# Antibody variants against a Cohnella Rieske domain-containing protein

The binder, an antibody Fv, covered two neighbouring parts of a Rieske domain-containing protein from Cohnella: a charged loop with its flanking strands, and a largely nonpolar patch of loops beside a short helix.

Target sequence: MSEQWNRHEVCAEGELLPGMRKVITIRKQEVVVLNVDGQLYAIQNRCPHMGVPLEYGAVCGTMVPSEPGSHVYGCHNMIIKCPLHGWEYSLESGQNIFALEKVKIRTYKVNVDDNTVYVLTPIR

Starting design: VH: EVQLVESGAEVKKPGSSVKVSCMASGGSSDIPTFSWVRQAPGQGLEWMGGIIMVLDASNYAQKFQGRVTITADASTSTVYMELSSLRSEDTAVYYCARNGLIYDDDTSVYYMAVWGQGTTVTVSS VL: QSALTQPASLSGSPGQSITISCSGSSSFIESNPAVSWYQQHPGKAPKLIIYDDDKRPSGVSDRLSGSKSGTTASLTISGLQAEDEADYYCSSYYSSLNAVFGGGTKLTVL

Predicted structure:
């Protein structure tokens, strides 16, 4: 099935270096775009818990130096923590890490085209 | 009902710093977020930066990066704005404002709901 | 330079309607952020009069209305009165801690 996408310009690629974050708004929905060690992610900026901005949350997971052979659950997914109470979400899937919570955050595809970063949304 | 009371007028010399306070009173059921806005004589409003008090998370307009620091003391419901390396063009009225927030699902709408009375800062030799 | 552009001044006669425009660059307004409007009388702090494009806070006259279409937000004041003579600013947020104001419009009631 062919999917078509609306593109939303974020910034020039050189303006979103590793460790940086950029927030855009799409129809009053805030999206935070993160560069985590060269990998780009885009997620909803509102934590479902209390509505705080996730852009101020810590990124954790595979960036912890060296526990070789460590099996942190979700260890190959980068995780963002809600800055208020530390609820954890996968940057890749949006899933809450704790199995008892079925809360999910929206994730978005990110594309770089002609040195410009875009967030993609489905055409409705 | 939320009220914001700012500290008194200040006269400063070029090269010095100023720290303006803004005390919030009244109920607080939200995640309190504040803005600092200045207005030079005869000029428009200029957003300087803001803070989410409970997170101690702040951000600044590019023009003020490196010179402005916004902090909060949640125990006293007070927000501070410090501007360093003052110049004559920093002569202005400095307002604090408490942001309003409307959200539904992941929709967010911000606005400056309540304003302080303004603090006049004069920078002169 | 402001990302939001307003006319520097407008004038109208008592009883008339006037519309103040607030235009963003295509890249800014195309993300469709909510617009708020502030009224400022001389020597006073600004006062919120419109939020979320078209909503009025309690206590704001229904003679004031907001709208947004494309890259332009508009504040309309009907039945102009002397008390409407003030400076008017539009504003929008890029994110929770990143806002911008328009340059302001001085409204004169003749």
């Amino acid at each position: 099935m062919s999917e078509q996408w609306n593109r939303h310009e974020v910034c020039a690629e050189g303006e979103l270096l590793p460790g940086m974050r950029k927030v855009i708004t799409i129809r009053k929905q805030e999206v935070v775009v993160l560069n985590v060690d060269g990998q780009l992610y885009a997620i909803q900026n509102r934590c479902p818990h209390m509505g705080v901005p996730l852009e101020y949350g810590a990124v954790c997971g595979t960036m912890v130096p060296s526990e070789p052979g460590s099996h942190v659950y979700g260890c190959h997914n980068m995780i963002i923590k809600c800055p208020l109470h530390g609820w954890e979400y996968s940057l890749e899937s949006g899933q809450n890490i704790f199995a008892l919570e079925k809360v999910k955050i929206r994730t978005y595809k990110v594309n770089v085209d002609d040195n410009t970063v875009y967030v993609l949304t489905p055409i409705r | 009902e939320v009220q914001l009371v700012e500290s008194g007028a200040e006269v400063k010399k070029p090269g010095s710093s100023v720290k303006v306070s803004c005390m919030a009173s009244g109920g607080s059921s939200d995640i309190p977020t504040f803005s600092w806005v200045r207005q030079a004589p005869g000029q428009g409003l200029e957003w300087m930066g803001g803070i989410i008090m409970v997170l101690d998370a702040s951000n600044y307009a590019q023009k003020f990066q490196g010179r402005v620091t916004i902090t909060a003391d949640a125990s006293t419901s007070t927000v501070y704005m410090e501007l360093s390396s003052l110049r004559s063009e920093d002569t202005a009225v400095y307002y604090c404002a408490r942001n309003g927030l409307i959200y539904d699902d992941d929709t967010s709408v911000y606005y400056m709901a309540v304003w302080g009375q303004g603090t006049t800062v004069t920078v002169s030799s | 330079q402001s990302a939001l552009t307003q006319p520097a001044s407008l004038s109208g006669s008592p009883g008339q309607s006037i519309t103040i425009s607030c235009s963003g660059s295509s890249s800014f307004i195309e993300s469709n952020p909510a617009v708020s409007w502030y009224q400022q009388h001389p020597g006073k702090a600004p006062k919120l009069i419109i939020y979320d494009d078209d909503k009025r806070p309690s206590g704001v006259s229904d003679r004031l209305s907001g709208s947004k279409s494309g890259t332009t937000a508009s504040l309309t004041i009907s039945g102009l009165q002397a008390e409407d003579e003030a400076d008017y600013y539009c504003s929008s947020y890029y994110s929770s801690l990143n806002a911008v104001f328009g340059g302001g419009t001085k409204l004169t009631v003749l």

All structures and effects below were predicted by modelling and remain untested by experiment. Numbering is sequential along each chain, and residues without a heavy-chain or light-chain label belong to the target. Each mutant was made from and compared with the working design, initially the starting Fv.

(1) With aspartate in place of heavy-chain Ile52 and glutamate in place of heavy-chain Tyr110, predicted binding was greatly reduced. The isoleucine in CDR-H2 had rested against Pro53 and Tyr56, and the tyrosine in CDR-H3 had hydrogen-bonded to Glu30 and Arg46. The mutant could not be placed reliably. Acid against a nonpolar patch, or acid beside Glu30, could each have been responsible.

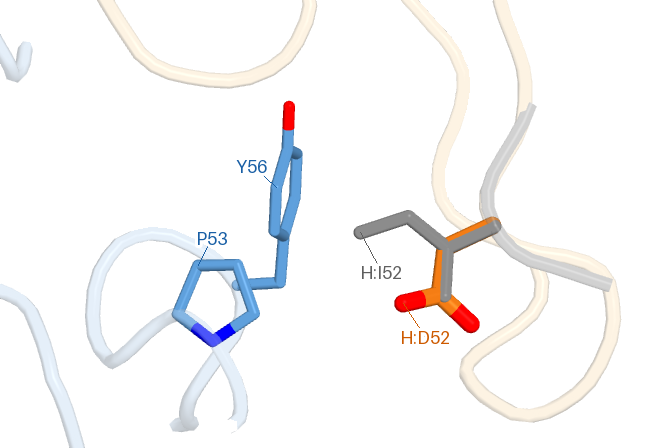
Aspartate in place of heavy-chain Ile52 near Pro53 and Tyr56, overlaid on the earlier pose, with the old side chain gray, the new one orange and target residues blue. Throughout, dashed lines are the polar contacts of just the one model drawn; only those that persist from model to model count as bonds in the text.

(2) Threonine in place of heavy-chain Ser108, with valine in place of light-chain Ile29, improved predicted binding. The threonine kept the CDR-H3 backbone hydrogen bond to Lys28 but lost the serine's contacts with Arg46, while the CDR-L1 position made no steady contact in either form. Tyr56 gained contact with heavy-chain Leu55 and lost it with light-chain Leu97. These shifts did not clearly explain the gain. The mutant became the working design.

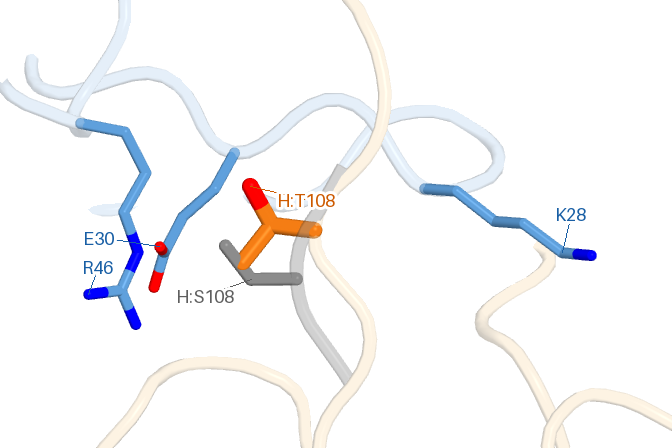
Threonine in place of heavy-chain Ser108, with Lys28, Glu30 and Arg46.

(3) A mutant with histidine in place of heavy-chain Tyr103 and glycine in place of heavy-chain Tyr110 was expected to be a much weaker binder. These CDR-H3 tyrosines had contacted Gly51 and the Glu30–Arg46 pair, respectively, and no dependable pose remained. Glycine has no side chain to reach Glu30, a plausible cost, although the histidine may also have contributed.

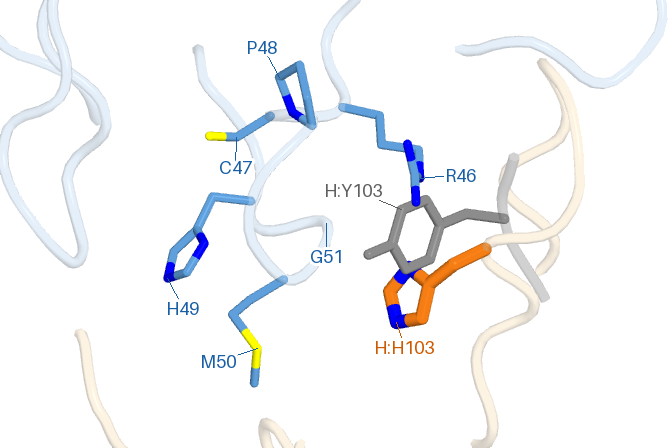
Histidine in place of heavy-chain Tyr103, beside the loop from Arg46 to Gly51.

(4) Leucine in place of heavy-chain Val54 and aspartate in place of heavy-chain Tyr103 sharply reduced predicted binding. The original residues had lain against Leu84 and Gly51, respectively; the mutant's position was uncertain. The longer leucine might have crowded CDR-H2, or the aspartate might have been poorly solvated against the target loop.

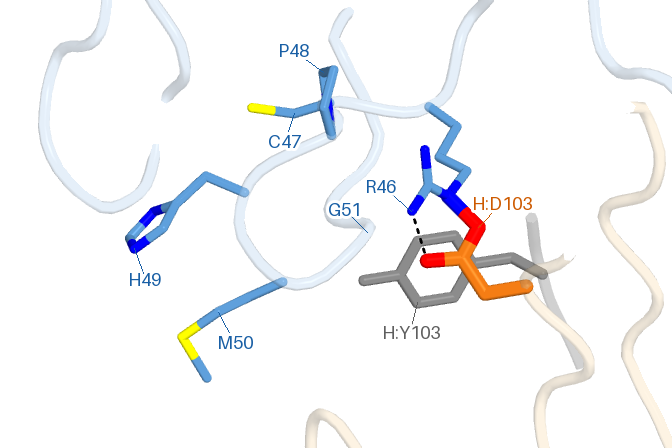
Aspartate in place of heavy-chain Tyr103, with target residues Arg46 through Gly51.

(5) Tyrosine in place of heavy-chain Leu55 was enough by itself to reduce predicted binding greatly. The leucine in CDR-H2 had fitted against Tyr56 and Pro83, whereas the mutant found no convincing pose. This suggested a nonpolar site with little tolerance for a larger, rigid ring.

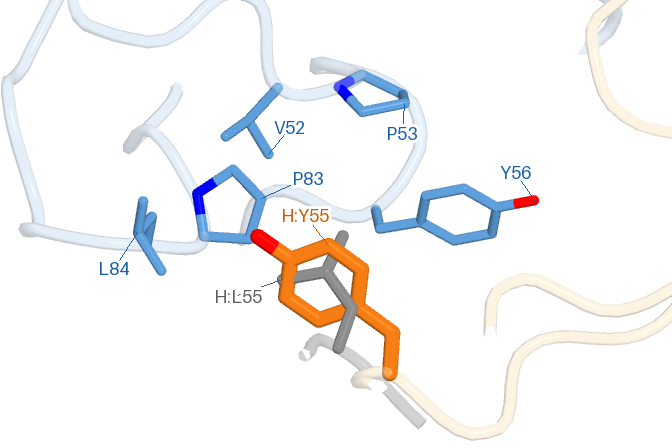
Tyrosine in place of heavy-chain Leu55, among Val52, Pro53, Tyr56, Pro83 and Leu84.

(6) With threonine in place of heavy-chain Asp104, predicted binding was essentially unchanged. Neither residue touched the target consistently, so the charge at this CDR-H3 position apparently mattered little. The working design was retained.

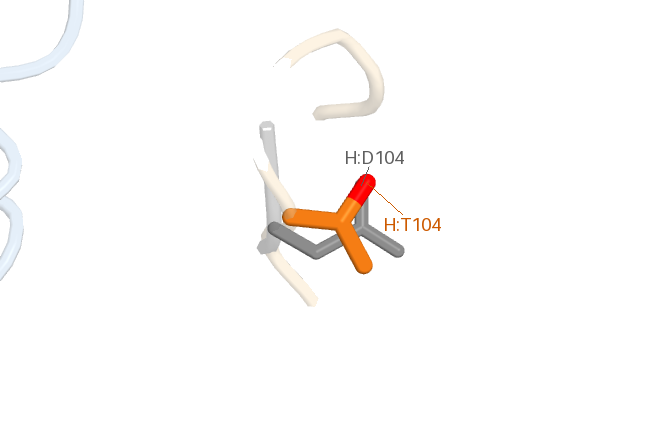
Threonine in place of heavy-chain Asp104, with no target residue near enough to show.

(7) Valine in place of heavy-chain Ala57 and arginine in place of heavy-chain Tyr110 gave what was expected to be a stronger binder. The valine kept the CDR-H2 contact with Tyr56, and the arginine exchanged the tyrosine's hydrogen bonds to Glu30 and Arg46 for a salt bridge with Glu30. Light-chain Ser96 gained contacts with Pro53 and Glu55, and light-chain Asn32 with Arg27, although heavy-chain Leu55 left Tyr56 and light-chain Ser31 lost a hydrogen bond to Thr25. Charge pairing and added nonpolar surface may both have helped. Both replacements were carried forward.

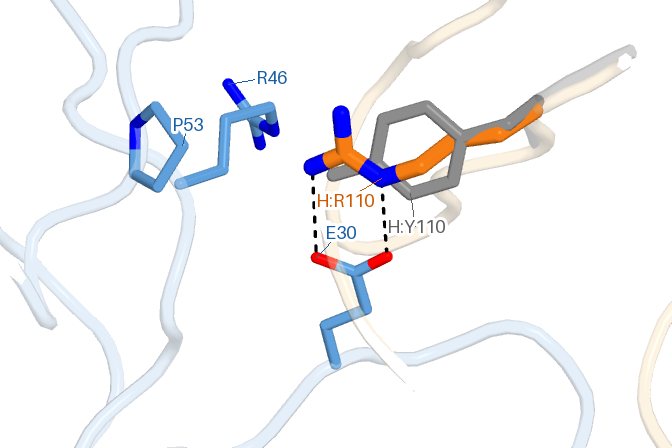
Arginine in place of heavy-chain Tyr110, with Glu30, Arg46 and Pro53.

(8) Aspartate in place of light-chain Ser31, with histidine in place of light-chain Asp53, reduced predicted binding. CDR-L1 lost its backbone hydrogen bond to Arg27, and CDR-L2 lost a salt bridge to Lys28; both new residues only grazed the target. Light-chain Ala34 and Tyr94 also lost contacts. The light chain seemed to have loosened from the basic loop despite the new acid near Arg27.

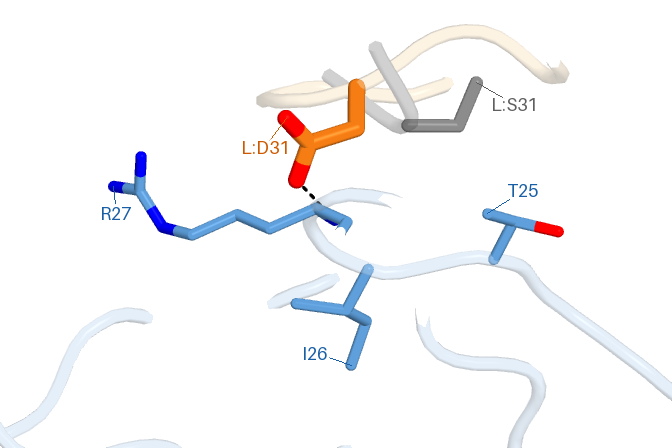
Aspartate in place of light-chain Ser31, beside Thr25, Ile26 and Arg27.

(9) A mutant carrying lysine in place of heavy-chain Arg110 and asparagine in place of light-chain Tyr94 was expected to be a weaker binder. The lysine preserved the Glu30 salt bridge but brought its charge close to Arg46. In CDR-L3, the asparagine lost the backbone hydrogen bond to Thr25, and light-chain contacts with Arg27 and Tyr56 also lapsed. Repulsion, looser light-chain contact or both could have accounted for the decline.

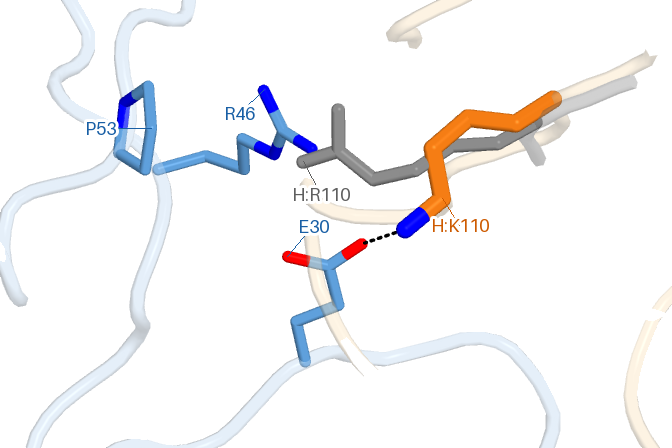
Lysine in place of heavy-chain Arg110, with Glu30, Arg46 and Pro53.

(10) With phenylalanine in place of heavy-chain Leu55 and leucine in place of heavy-chain Asp104, predicted binding was substantially reduced. The phenylalanine kept the contacts with Pro83 and Leu84 and reached Val52, but neighbouring heavy-chain Ile52 and Val54 lost Pro53 and Leu84, respectively. The other replacement removed only a marginal contact with Arg46. As with tyrosine, the ring probably fitted poorly, here displacing its neighbours.

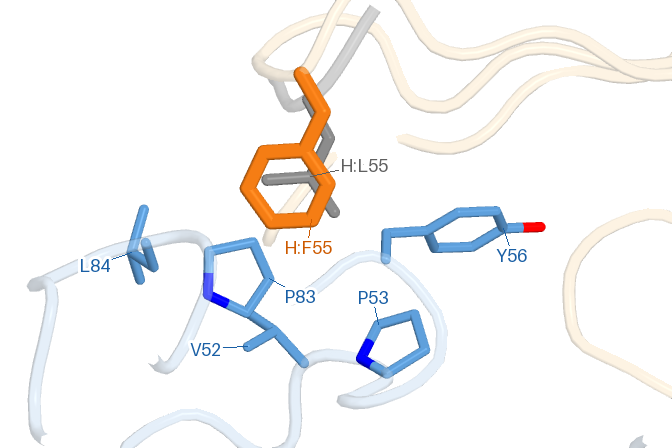
Phenylalanine in place of heavy-chain Leu55, among Val52, Pro53, Tyr56, Pro83 and Leu84.

(11) Arginine in place of heavy-chain Leu55 and glutamate in place of light-chain Tyr94 greatly reduced predicted binding. The old residues had supplied packing against Pro83 and Leu84 and a backbone hydrogen bond to Thr25, and the mutant had no reliable pose. A long, charged side chain likely suited the nonpolar site badly, though the glutamate's share could not be separated.

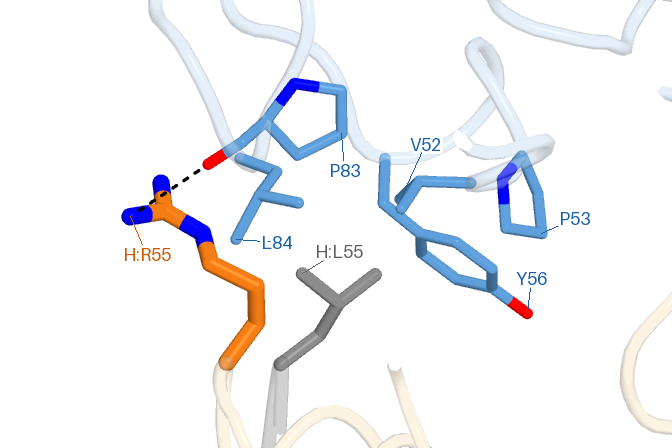
Arginine in place of heavy-chain Leu55, near Val52, Pro53, Tyr56, Pro83 and Leu84.

(12) Phenylalanine in place of heavy-chain Val109, with serine in place of light-chain Asp53, was expected to give a far weaker binder. The valine had only brushed Lys28, and the phenylalanine made no steady contact. The serine gave up the Lys28 salt bridge. Contacts with Gly51, Arg106 and Arg27 also disappeared, while light-chain Glu30 met the target's Glu9. The Fv had apparently shifted, through added CDR-H3 bulk, the missing charge pair or both.

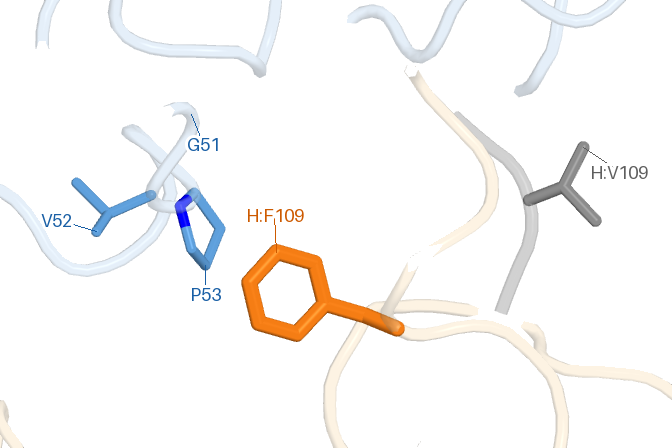
Phenylalanine in place of heavy-chain Val109, with Gly51, Val52 and Pro53, the old binder overlaid on the new pose.

(13) Tryptophan in place of heavy-chain Ile31 improved predicted binding. The isoleucine in CDR-H1 had touched only Val52, whereas the tryptophan covered Gly51, Val52 and Pro53 and hydrogen-bonded to the Met50 backbone. A broad ring with a hydrogen-bond donor appeared to suit this loop, outweighing a lost contact between heavy-chain Val54 and Leu84. The tryptophan joined the working design.

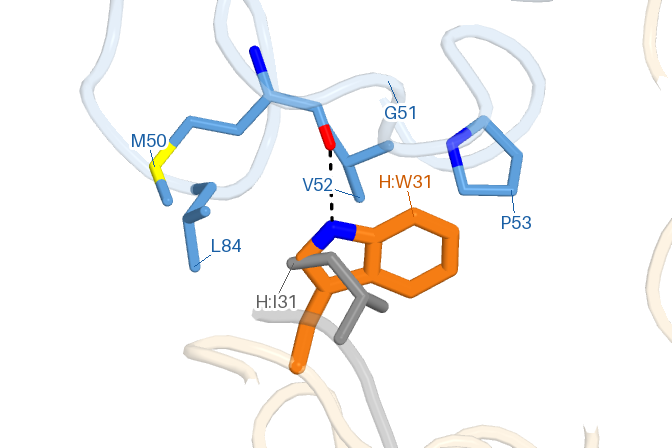
Tryptophan in place of heavy-chain Ile31, with Met50, Gly51, Val52, Pro53 and Leu84.

(14) With glutamine in place of heavy-chain Tyr103 and glycine in place of light-chain Asn32, the Fv was expected to be a stronger binder. The glutamine gave up Met50 but stayed against Arg46 and Gly51, adding a hydrogen bond to the Gly51 backbone. The glycine traded packing on Arg27 for a backbone hydrogen bond to Lys28. Heavy-chain Val54 regained Leu84, and light-chain Lys68 no longer lay close to the like-charged Lys28. The amide's reach and glycine's flexibility may each have contributed, and both were kept.

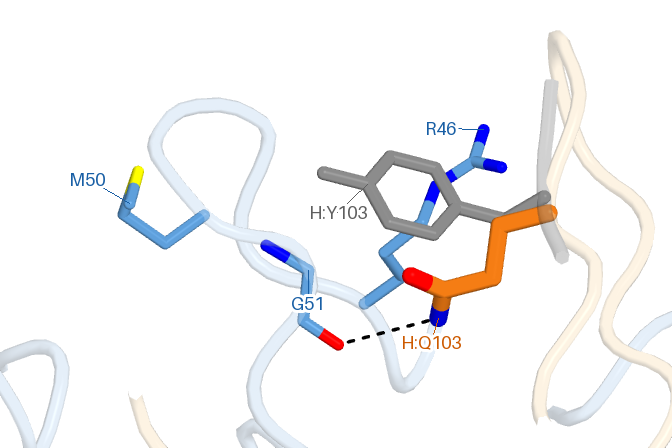
Glutamine in place of heavy-chain Tyr103, with Arg46, Met50 and Gly51.

Mutant 14 was the best design overall, with a confidently modelled interface and predicted binding greatly improved over the start. It carried heavy-chain Trp31, Val57, Gln103, Thr108 and Arg110, and light-chain Val29 and Gly32.

Final design: VH: EVQLVESGAEVKKPGSSVKVSCMASGGSSDWPTFSWVRQAPGQGLEWMGGIIMVLDVSNYAQKFQGRVTITADASTSTVYMELSSLRSEDTAVYYCARNGLIQDDDTTVRYMAVWGQGTTVTVSS VL: QSALTQPASLSGSPGQSITISCSGSSSFVESGPAVSWYQQHPGKAPKLIIYDDDKRPSGVSDRLSGSKSGTTASLTISGLQAEDEADYYCSSYYSSLNAVFGGGTKLTVL

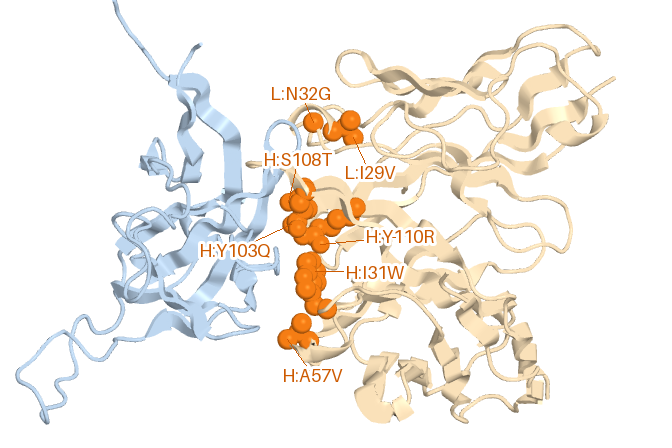
The final complex, with the target pale blue, the binder pale orange and side chains that differ from the start as orange spheres.

On the nonpolar patch, the predictions favored tryptophan at heavy-chain 31 over the Met50–Pro53 loop, and aliphatic residues at heavy-chain 52, 54, 55 and 57 against Pro53, Tyr56, Pro83 and Leu84. On the charged side, the favored designs paired heavy-chain Arg110 with Glu30, heavy-chain Asp106 with Arg106, and light-chain Asp52 and Asp53 with Lys28. Small residues at heavy-chain 108 and light-chain 31 and 32 bonded to the Arg27–Lys28 backbone, and a neutral amide at heavy-chain 103 reached that of Gly51.

The predictions argued against rings or charge at heavy-chain 55, acid at heavy-chain 52 or 103, glutamate, glycine or lysine at heavy-chain 110, and giving up light-chain Asp53 or Tyr94. Most of these preferences came from paired replacements; only the gain from heavy-chain Trp31 and the penalty from heavy-chain Tyr55 were isolated.